Single changes to a minibinder against cinnamyl-alcohol dehydrogenase

The starting design is a 93-residue minibinder directed at cinnamyl-alcohol dehydrogenase from flowering plants (Mesangiospermae). It meets the target with its third strand, its second helix and the loop between them. All structures and binding outcomes here are computed rather than measured.

Target sequence: MDGETGSCLGWAARDPSGVLSPHRFNRRVVGDDDVSLRITHCGVCFADYSWTRNKMGDSNYPLVPGHEIVGIVTEVGSNIKRFKIGDHVGVGTYVNSCRDCQYCNEKQEVHCSKGSVFTFNGLDSDGTITKGGYSSYIVVHERQGFLLLRFIKFRGVS

Starting design: GPQDRPVRITLFVNDAGREEVHTMDVTVADLPQFIADFERDYGGKVSPGDVRFLVDMTGLREENSPVGIVLNVIEAIDQLLERQEEERRRRAQ

A model of the two together, with the target as the first chain:
């Protein structure tokens, strides 16, 4: 136990060696336009490797990577109509303003326009550094989530 | 020990437009053989962007690092594919 506290358990790099260690922290309270997801799976890709090792020169430690997130909705804000508790939801590269899409990850960006907030190592509106999907749960603005169809079940893939 | 605990991963490989899916349990001790098998099966056929890993996070515990194991695999695969691309470039000269 490293003695940190918080309701969210994550894995953070602490320096450019990229070695991950446990890190407890808090997520923001679910606001009216937010959803909370218990994370069941997270993708691991070149970006996660690059930022844990500060290859881009702008990593903020402790850094919790992960931007290909799959989870189950556990709480919804009062304005939420697109999701309900129990839905399977994905979250991608951004936690604000970027809509889902496989196309963004395939270099067909839908947009980002103004103030996209990366899922990890971004600067959120409250001045904190975002922490990504290598963690137990995440709170995102509803526009950053997308429903996963029943044909996409990672634990059921045979 | 903690390093012996396997991590359930799903590997997605885009091999010439076909997506192949492999689910396996991997420990730290398995990494050298995993990389050798990957080189045998996909070396020279795929690039780093064709490979994705999905890690089962439901067993997340403070005393192990399931995603750290996969990051080491990603690094090794990236280095392997980079070497193969460099060799191909040199042969074209």

Binder residues Phe53, Val55 and Met57 form backbone hydrogen bonds with Val44, Cys42 and Thr40 of a target strand. The binder's loop reaches target Trp11 and Arg24, and its helix lies across target Leu20, Val44, Phe46, Tyr49 and Tyr134. Each variant makes one change to the parent sequence, meaning the best design so far.

I69L changes binder Ile69, a helix residue with no persistent target contact. The variant is predicted to bind more strongly than the starting design, and it becomes the parent sequence. Leu69 makes no lasting contact either, and binder Phe12 loses touch with target Phe154, so the contacts do not explain the gain.

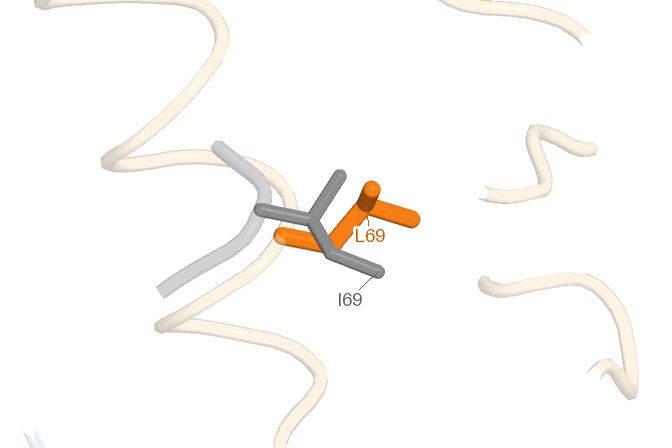
I69L, with the old side chain gray and the new one orange; target residues, blue in close-ups, are too distant to be drawn here. Each close-up shows one of several predicted models, with close polar atoms joined by dashes; some don't hold up in repeat predictions, and the text doesn't count them.

V55R replaces binder Val55, which pairs with the backbone of target Cys42 and rests against target Val44. The binder ends up with far worse predicted binding. No reliable placement on the target emerges, possibly because the long, charged arginine cannot be accommodated where the strands meet.

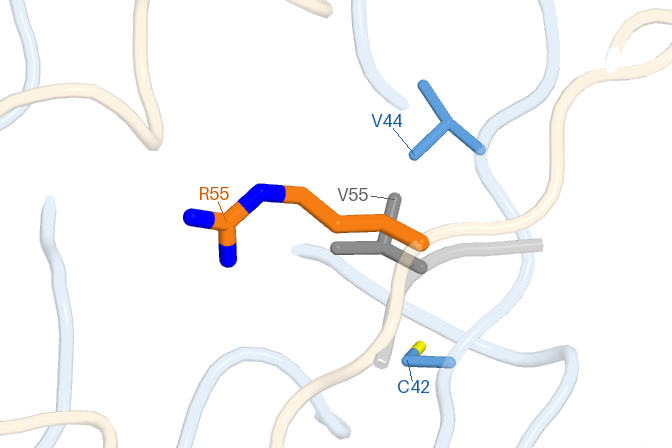
V55R, with target Cys42 and Val44.

V55P puts proline at the same strand position, beside target Cys42 and Val44. If tested, it is expected to come out far behind the parent sequence. Again the complex cannot be modelled with confidence. Proline lacks an amide hydrogen and restricts the backbone, so it too may disrupt the strand pairing.

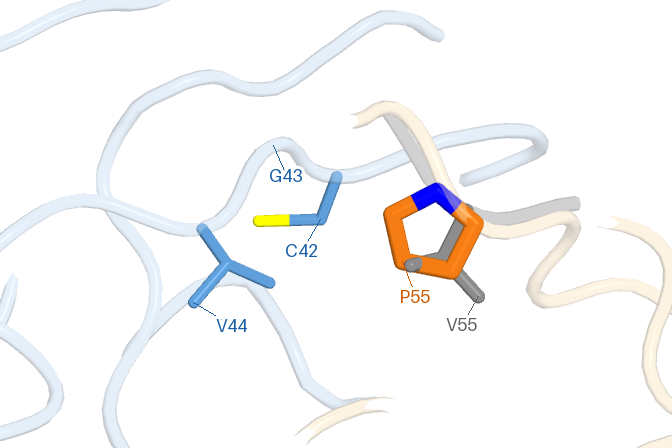
V55P, with target Cys42, Gly43 and Val44.

V67T changes Val67, early in the binder's helix, which in the parent sequence touches target Val44 and Tyr134. In the prediction, this variant seems to bind less strongly. The binder moves, Thr67 lies against target Trp11, and binder Val55 and Val70 lose target Val44. Threonine is about the size of valine, which suggests that its hydroxyl is ill suited to this nonpolar patch.

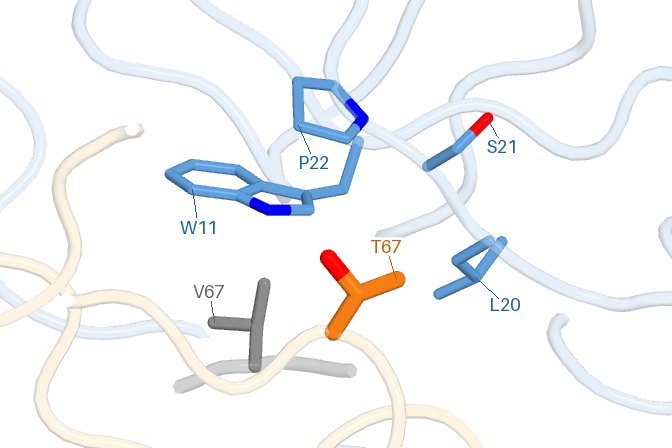
V67T, with the old binder laid onto the new pose beside target Trp11, Leu20, Ser21 and Pro22.

E62V replaces Glu62 in the binder's loop, which touches target Leu9 and forms a salt bridge with target Arg24. Modelled binding ends up worse. Val62 keeps the Leu9 contact and adds target Pro22, but this apparently does not make up for the lost charge pair.

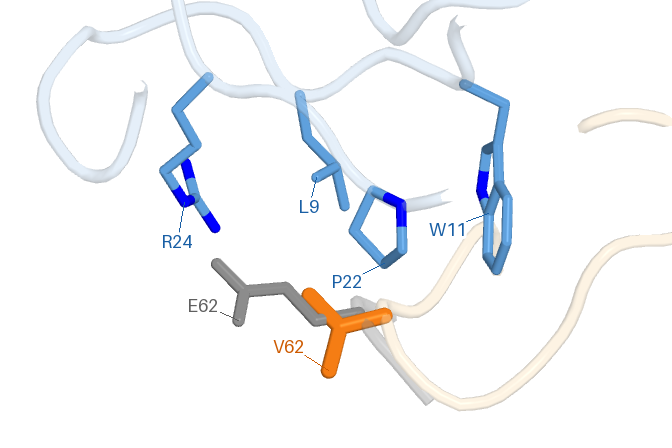
E62V, with target Leu9, Trp11, Pro22 and Arg24.

E62I exchanges the same glutamate, the partner of target Leu9 and Arg24, for isoleucine. It is expected to fall far behind the parent sequence. Ile62 contacts target Leu9, Gly10 and Trp11, with a backbone hydrogen bond to the last, while binder Ile74 loses target Cys45. As with valine, the missing salt bridge is a likely cause, though the larger penalty has no clear explanation.

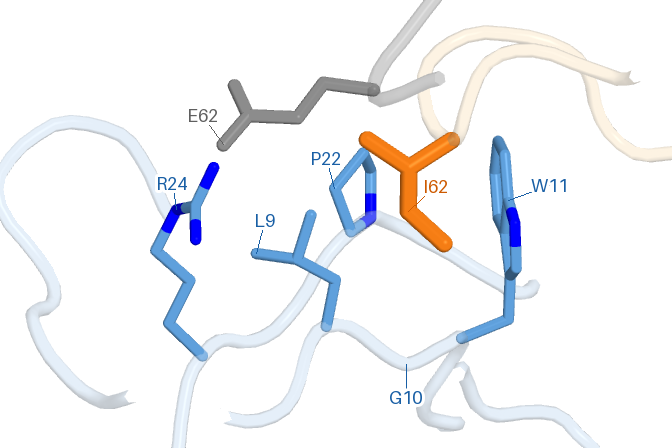
E62I, with target Leu9, Gly10, Trp11, Pro22 and Arg24.

P48M changes Pro48, a binder loop residue resting on target Phe46. The variant is predicted to bind about as strongly as the parent sequence, which is retained. Met48 also meets Phe46, so either side chain probably serves. Elsewhere, binder Ile74 gains target Val44, while binder Ile77 and Asp78 lose target Phe46 and Tyr49, respectively.

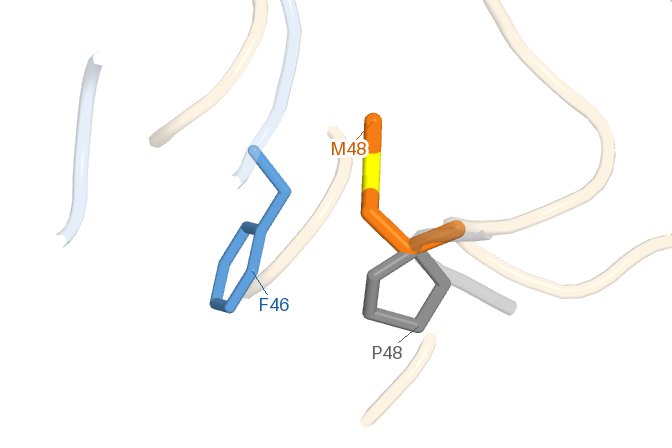
P48M, with target Phe46.

N14T alters Asn14, which lies in the binder's first strand and has no regular target partner. Computed binding ends up much as before, and the change is not kept. Thr14 likewise forms no stable contact, which probably accounts for the result.

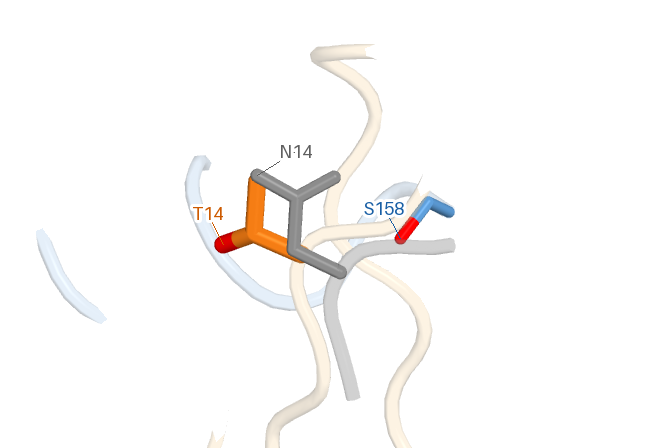
N14T, with target Ser158.

L71T replaces Leu71 of the binder's helix, which sits among target Leu20, Val44 and Tyr49. If tested, it is expected to trail the parent sequence. Thr71 hydrogen-bonds to the backbone of target Leu20, and the binder resettles, gaining some contacts but separating its Leu54 from target Cys42 and its Val55 and Val67 from target Val44. A short polar side chain seems a poor substitute for leucine's nonpolar bulk here.

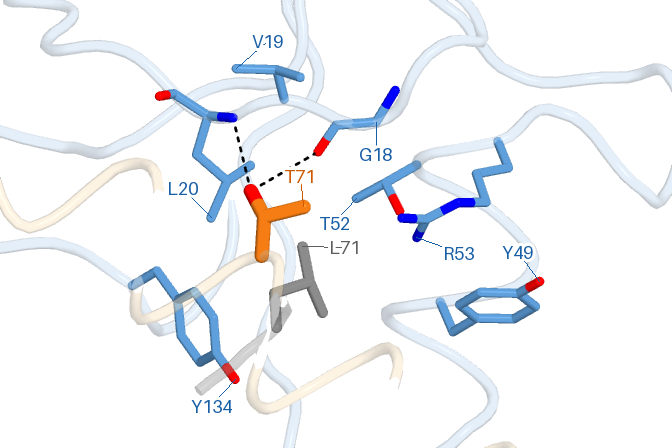
L71T, with target residues including Leu20, Tyr49 and Tyr134.

L81T changes Leu81, further along the binder's helix, which only grazes target Phe46. Predicted binding is about as strong as before, and the parent sequence stands. Thr81 has no lasting contact. Binder Asp78 gains a hydrogen bond to target Tyr49, while binder Val55 and Ile77 lose contacts. The leucine probably contributes little to the interface.

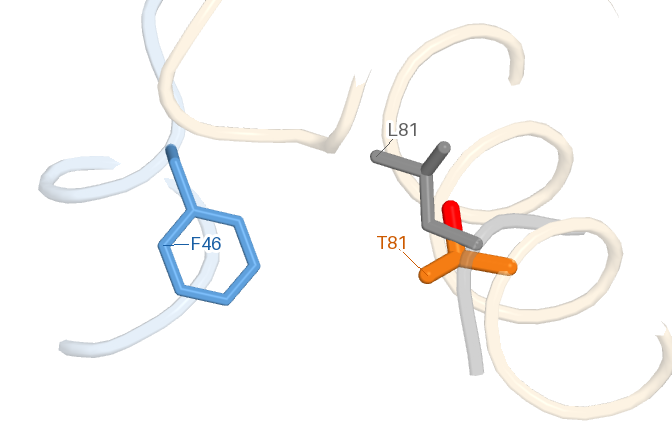
L81T, with target Phe46.

E75M replaces Glu75 of the binder's helix, which touches target Tyr49 and forms a salt bridge with target Arg53. The binder ends up with better predicted binding, and the change joins I69L in the parent sequence. Met75 lies against target Asp48, Tyr49 and Tyr134, and its flexible nonpolar chain may suit the two rings better than a carboxylate does. The binder also repositions: its Asn72 hydrogen-bonds to the backbone of target Leu20, and its Glu63 takes over from Glu62 in pairing with target Arg24.

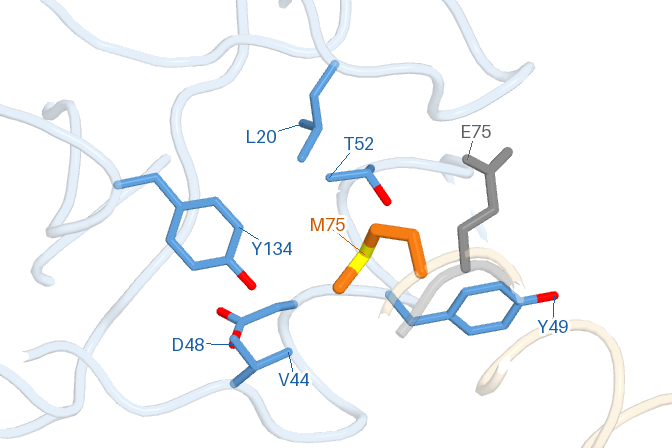
E75M, with the old binder laid onto the new pose beside target residues including Asp48, Tyr49 and Tyr134.

L60D changes Leu60, a binder loop residue touching target Trp11 and Ser135. It is expected to come out level with the parent sequence and is not adopted. Asp60 has no consistent partner, and binder Asp78 and Glu82 lose target Tyr49. New contacts from binder Asp56, Arg61 and Val67 to target His41, Ser136 and Trp11, respectively, may compensate.

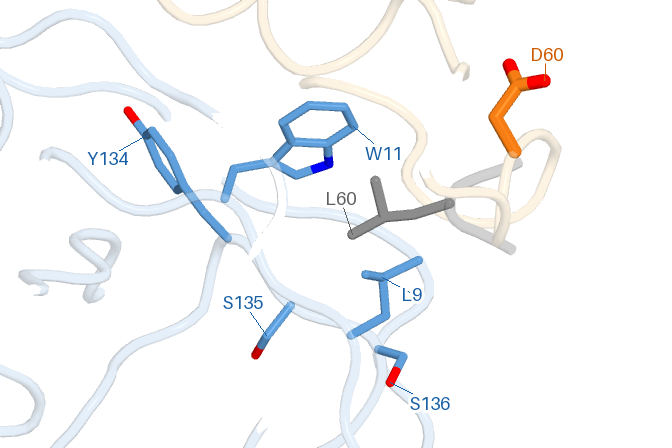
L60D, with target Leu9, Trp11, Tyr134, Ser135 and Ser136.

D78F replaces Asp78 of the binder's helix, which touches target Tyr49. The variant is predicted to bind more strongly and becomes the new parent sequence. Phe78 retains that contact and extends to target Val44, Cys45 and Phe46. Its ring probably covers this largely nonpolar, aromatic surface in a way that the small, charged aspartate cannot.

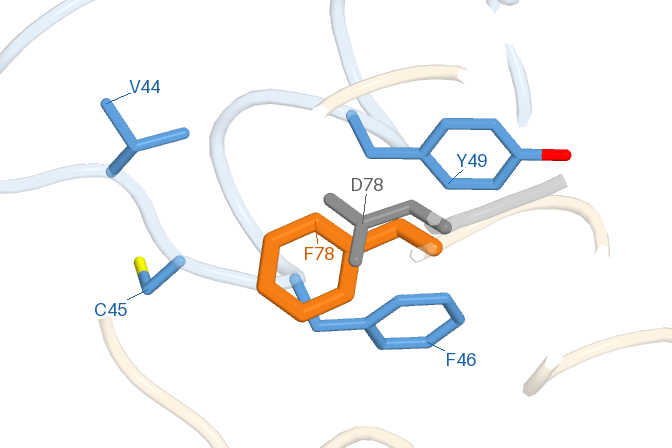
D78F, with target Val44, Cys45, Phe46 and Tyr49.

P48S changes binder Pro48, still resting on target Phe46. Modelled binding ends up about the same, and proline stays. Ser48 keeps the contact, as methionine does, suggesting that this loop position is fairly indifferent to size and polarity.

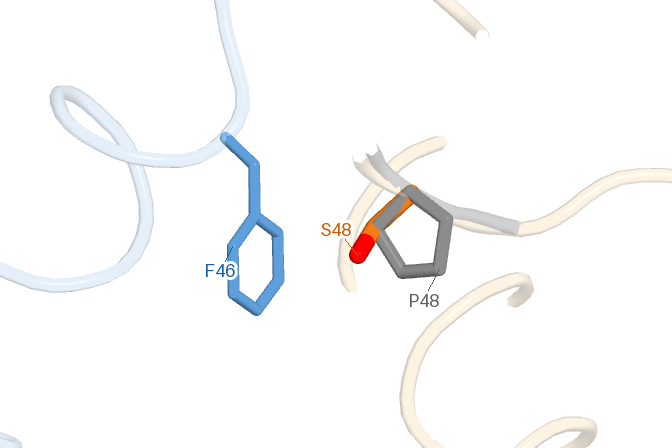
P48S, with target Phe46.

E82Y replaces Glu82 of the binder's helix, which touches target Phe46 and Tyr49, hydrogen-bonds to the latter and forms a salt bridge with target Lys55. If tested, it is expected to match the parent sequence, which is kept. Tyr82 lies against the same residues without those polar bonds, and binder Gln79 gains a hydrogen bond to target Arg53. The gains and losses plausibly cancel.

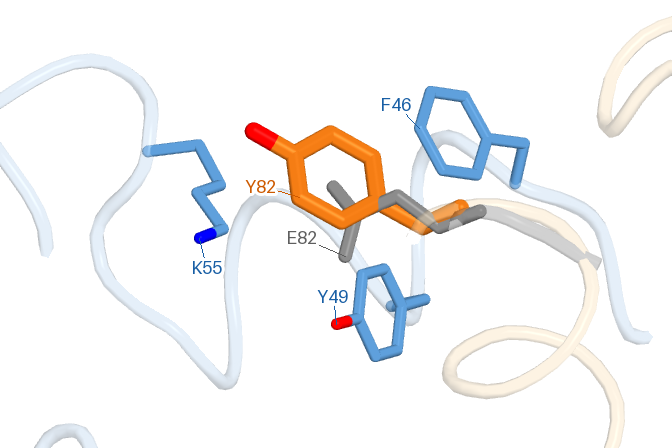
E82Y, with target Phe46, Tyr49 and Lys55.

R8D reverses the charge of Arg8, a residue in the binder's first strand with no sustained target contact. Predicted binding seems about as strong as before, and the change is not carried forward. Asp8 does not engage the target either, so charge here probably matters little.

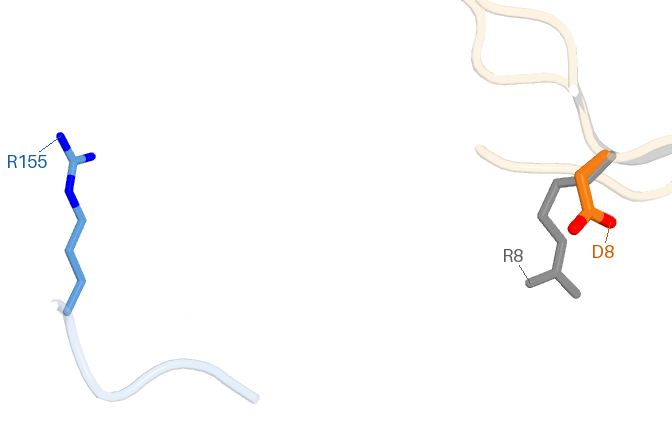
R8D, with target Arg155.

L60T substitutes threonine for binder Leu60, the loop residue against target Trp11 and Ser135. Computed binding ends up about the same, leaving the parent sequence unchanged. Thr60 touches target Leu9, Trp11, Ser135 and Ser136 and hydrogen-bonds to the tryptophan, which binder Ser65, Val67 and Leu71 now also reach. Since neither threonine's added contacts nor aspartate's lost ones alter the outcome, this position appears tolerant.

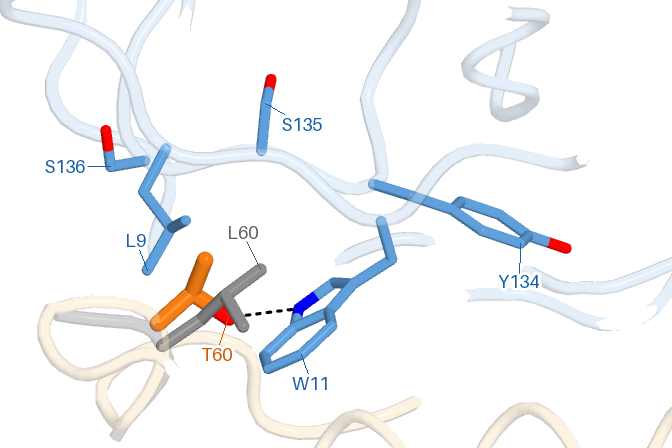
L60T, with target Leu9, Trp11, Tyr134, Ser135 and Ser136.

The best design overall carries I69L, E75M and D78F. It is predicted to bind far better than the starting design, and its interface is modelled with confidence.

Final design: GPQDRPVRITLFVNDAGREEVHTMDVTVADLPQFIADFERDYGGKVSPGDVRFLVDMTGLREENSPVGLVLNVIMAIFQLLERQEEERRRRAQ

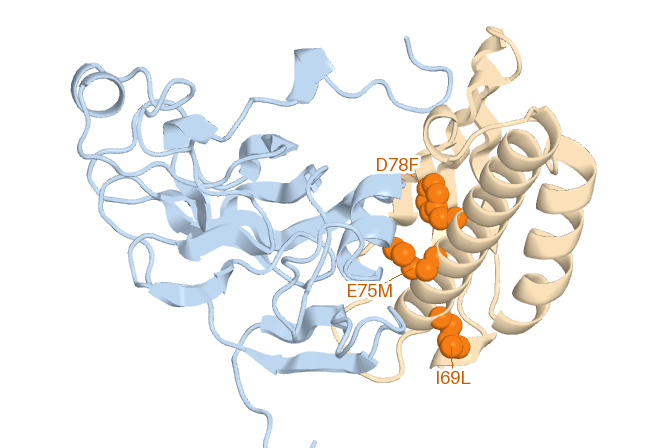
The final complex, with the target pale blue, the binder pale orange and the side chains changed by I69L, E75M and D78F as orange spheres.

Against this target, the predictions favor a binder whose Phe53, Val55 and Met57 pair with the target backbone from Thr40 to Val44, with valine rather than arginine or proline at position 55. They favor nonpolar side chains along the binder's helix, notably methionine at 75 against target Tyr49 and Tyr134, and phenylalanine at 78 across target Val44, Cys45, Phe46 and Tyr49. Leucine is preferred to isoleucine at binder position 69, for no evident reason.

The predictions disfavor threonine in place of binder Val67 or Leu71. They also disfavor valine or isoleucine in place of binder Glu62 while it pairs with target Arg24, although that salt bridge is absent from the final interface. Binder positions 8, 14, 48, 60, 81 and 82 accept the changes tried with little effect on predicted binding.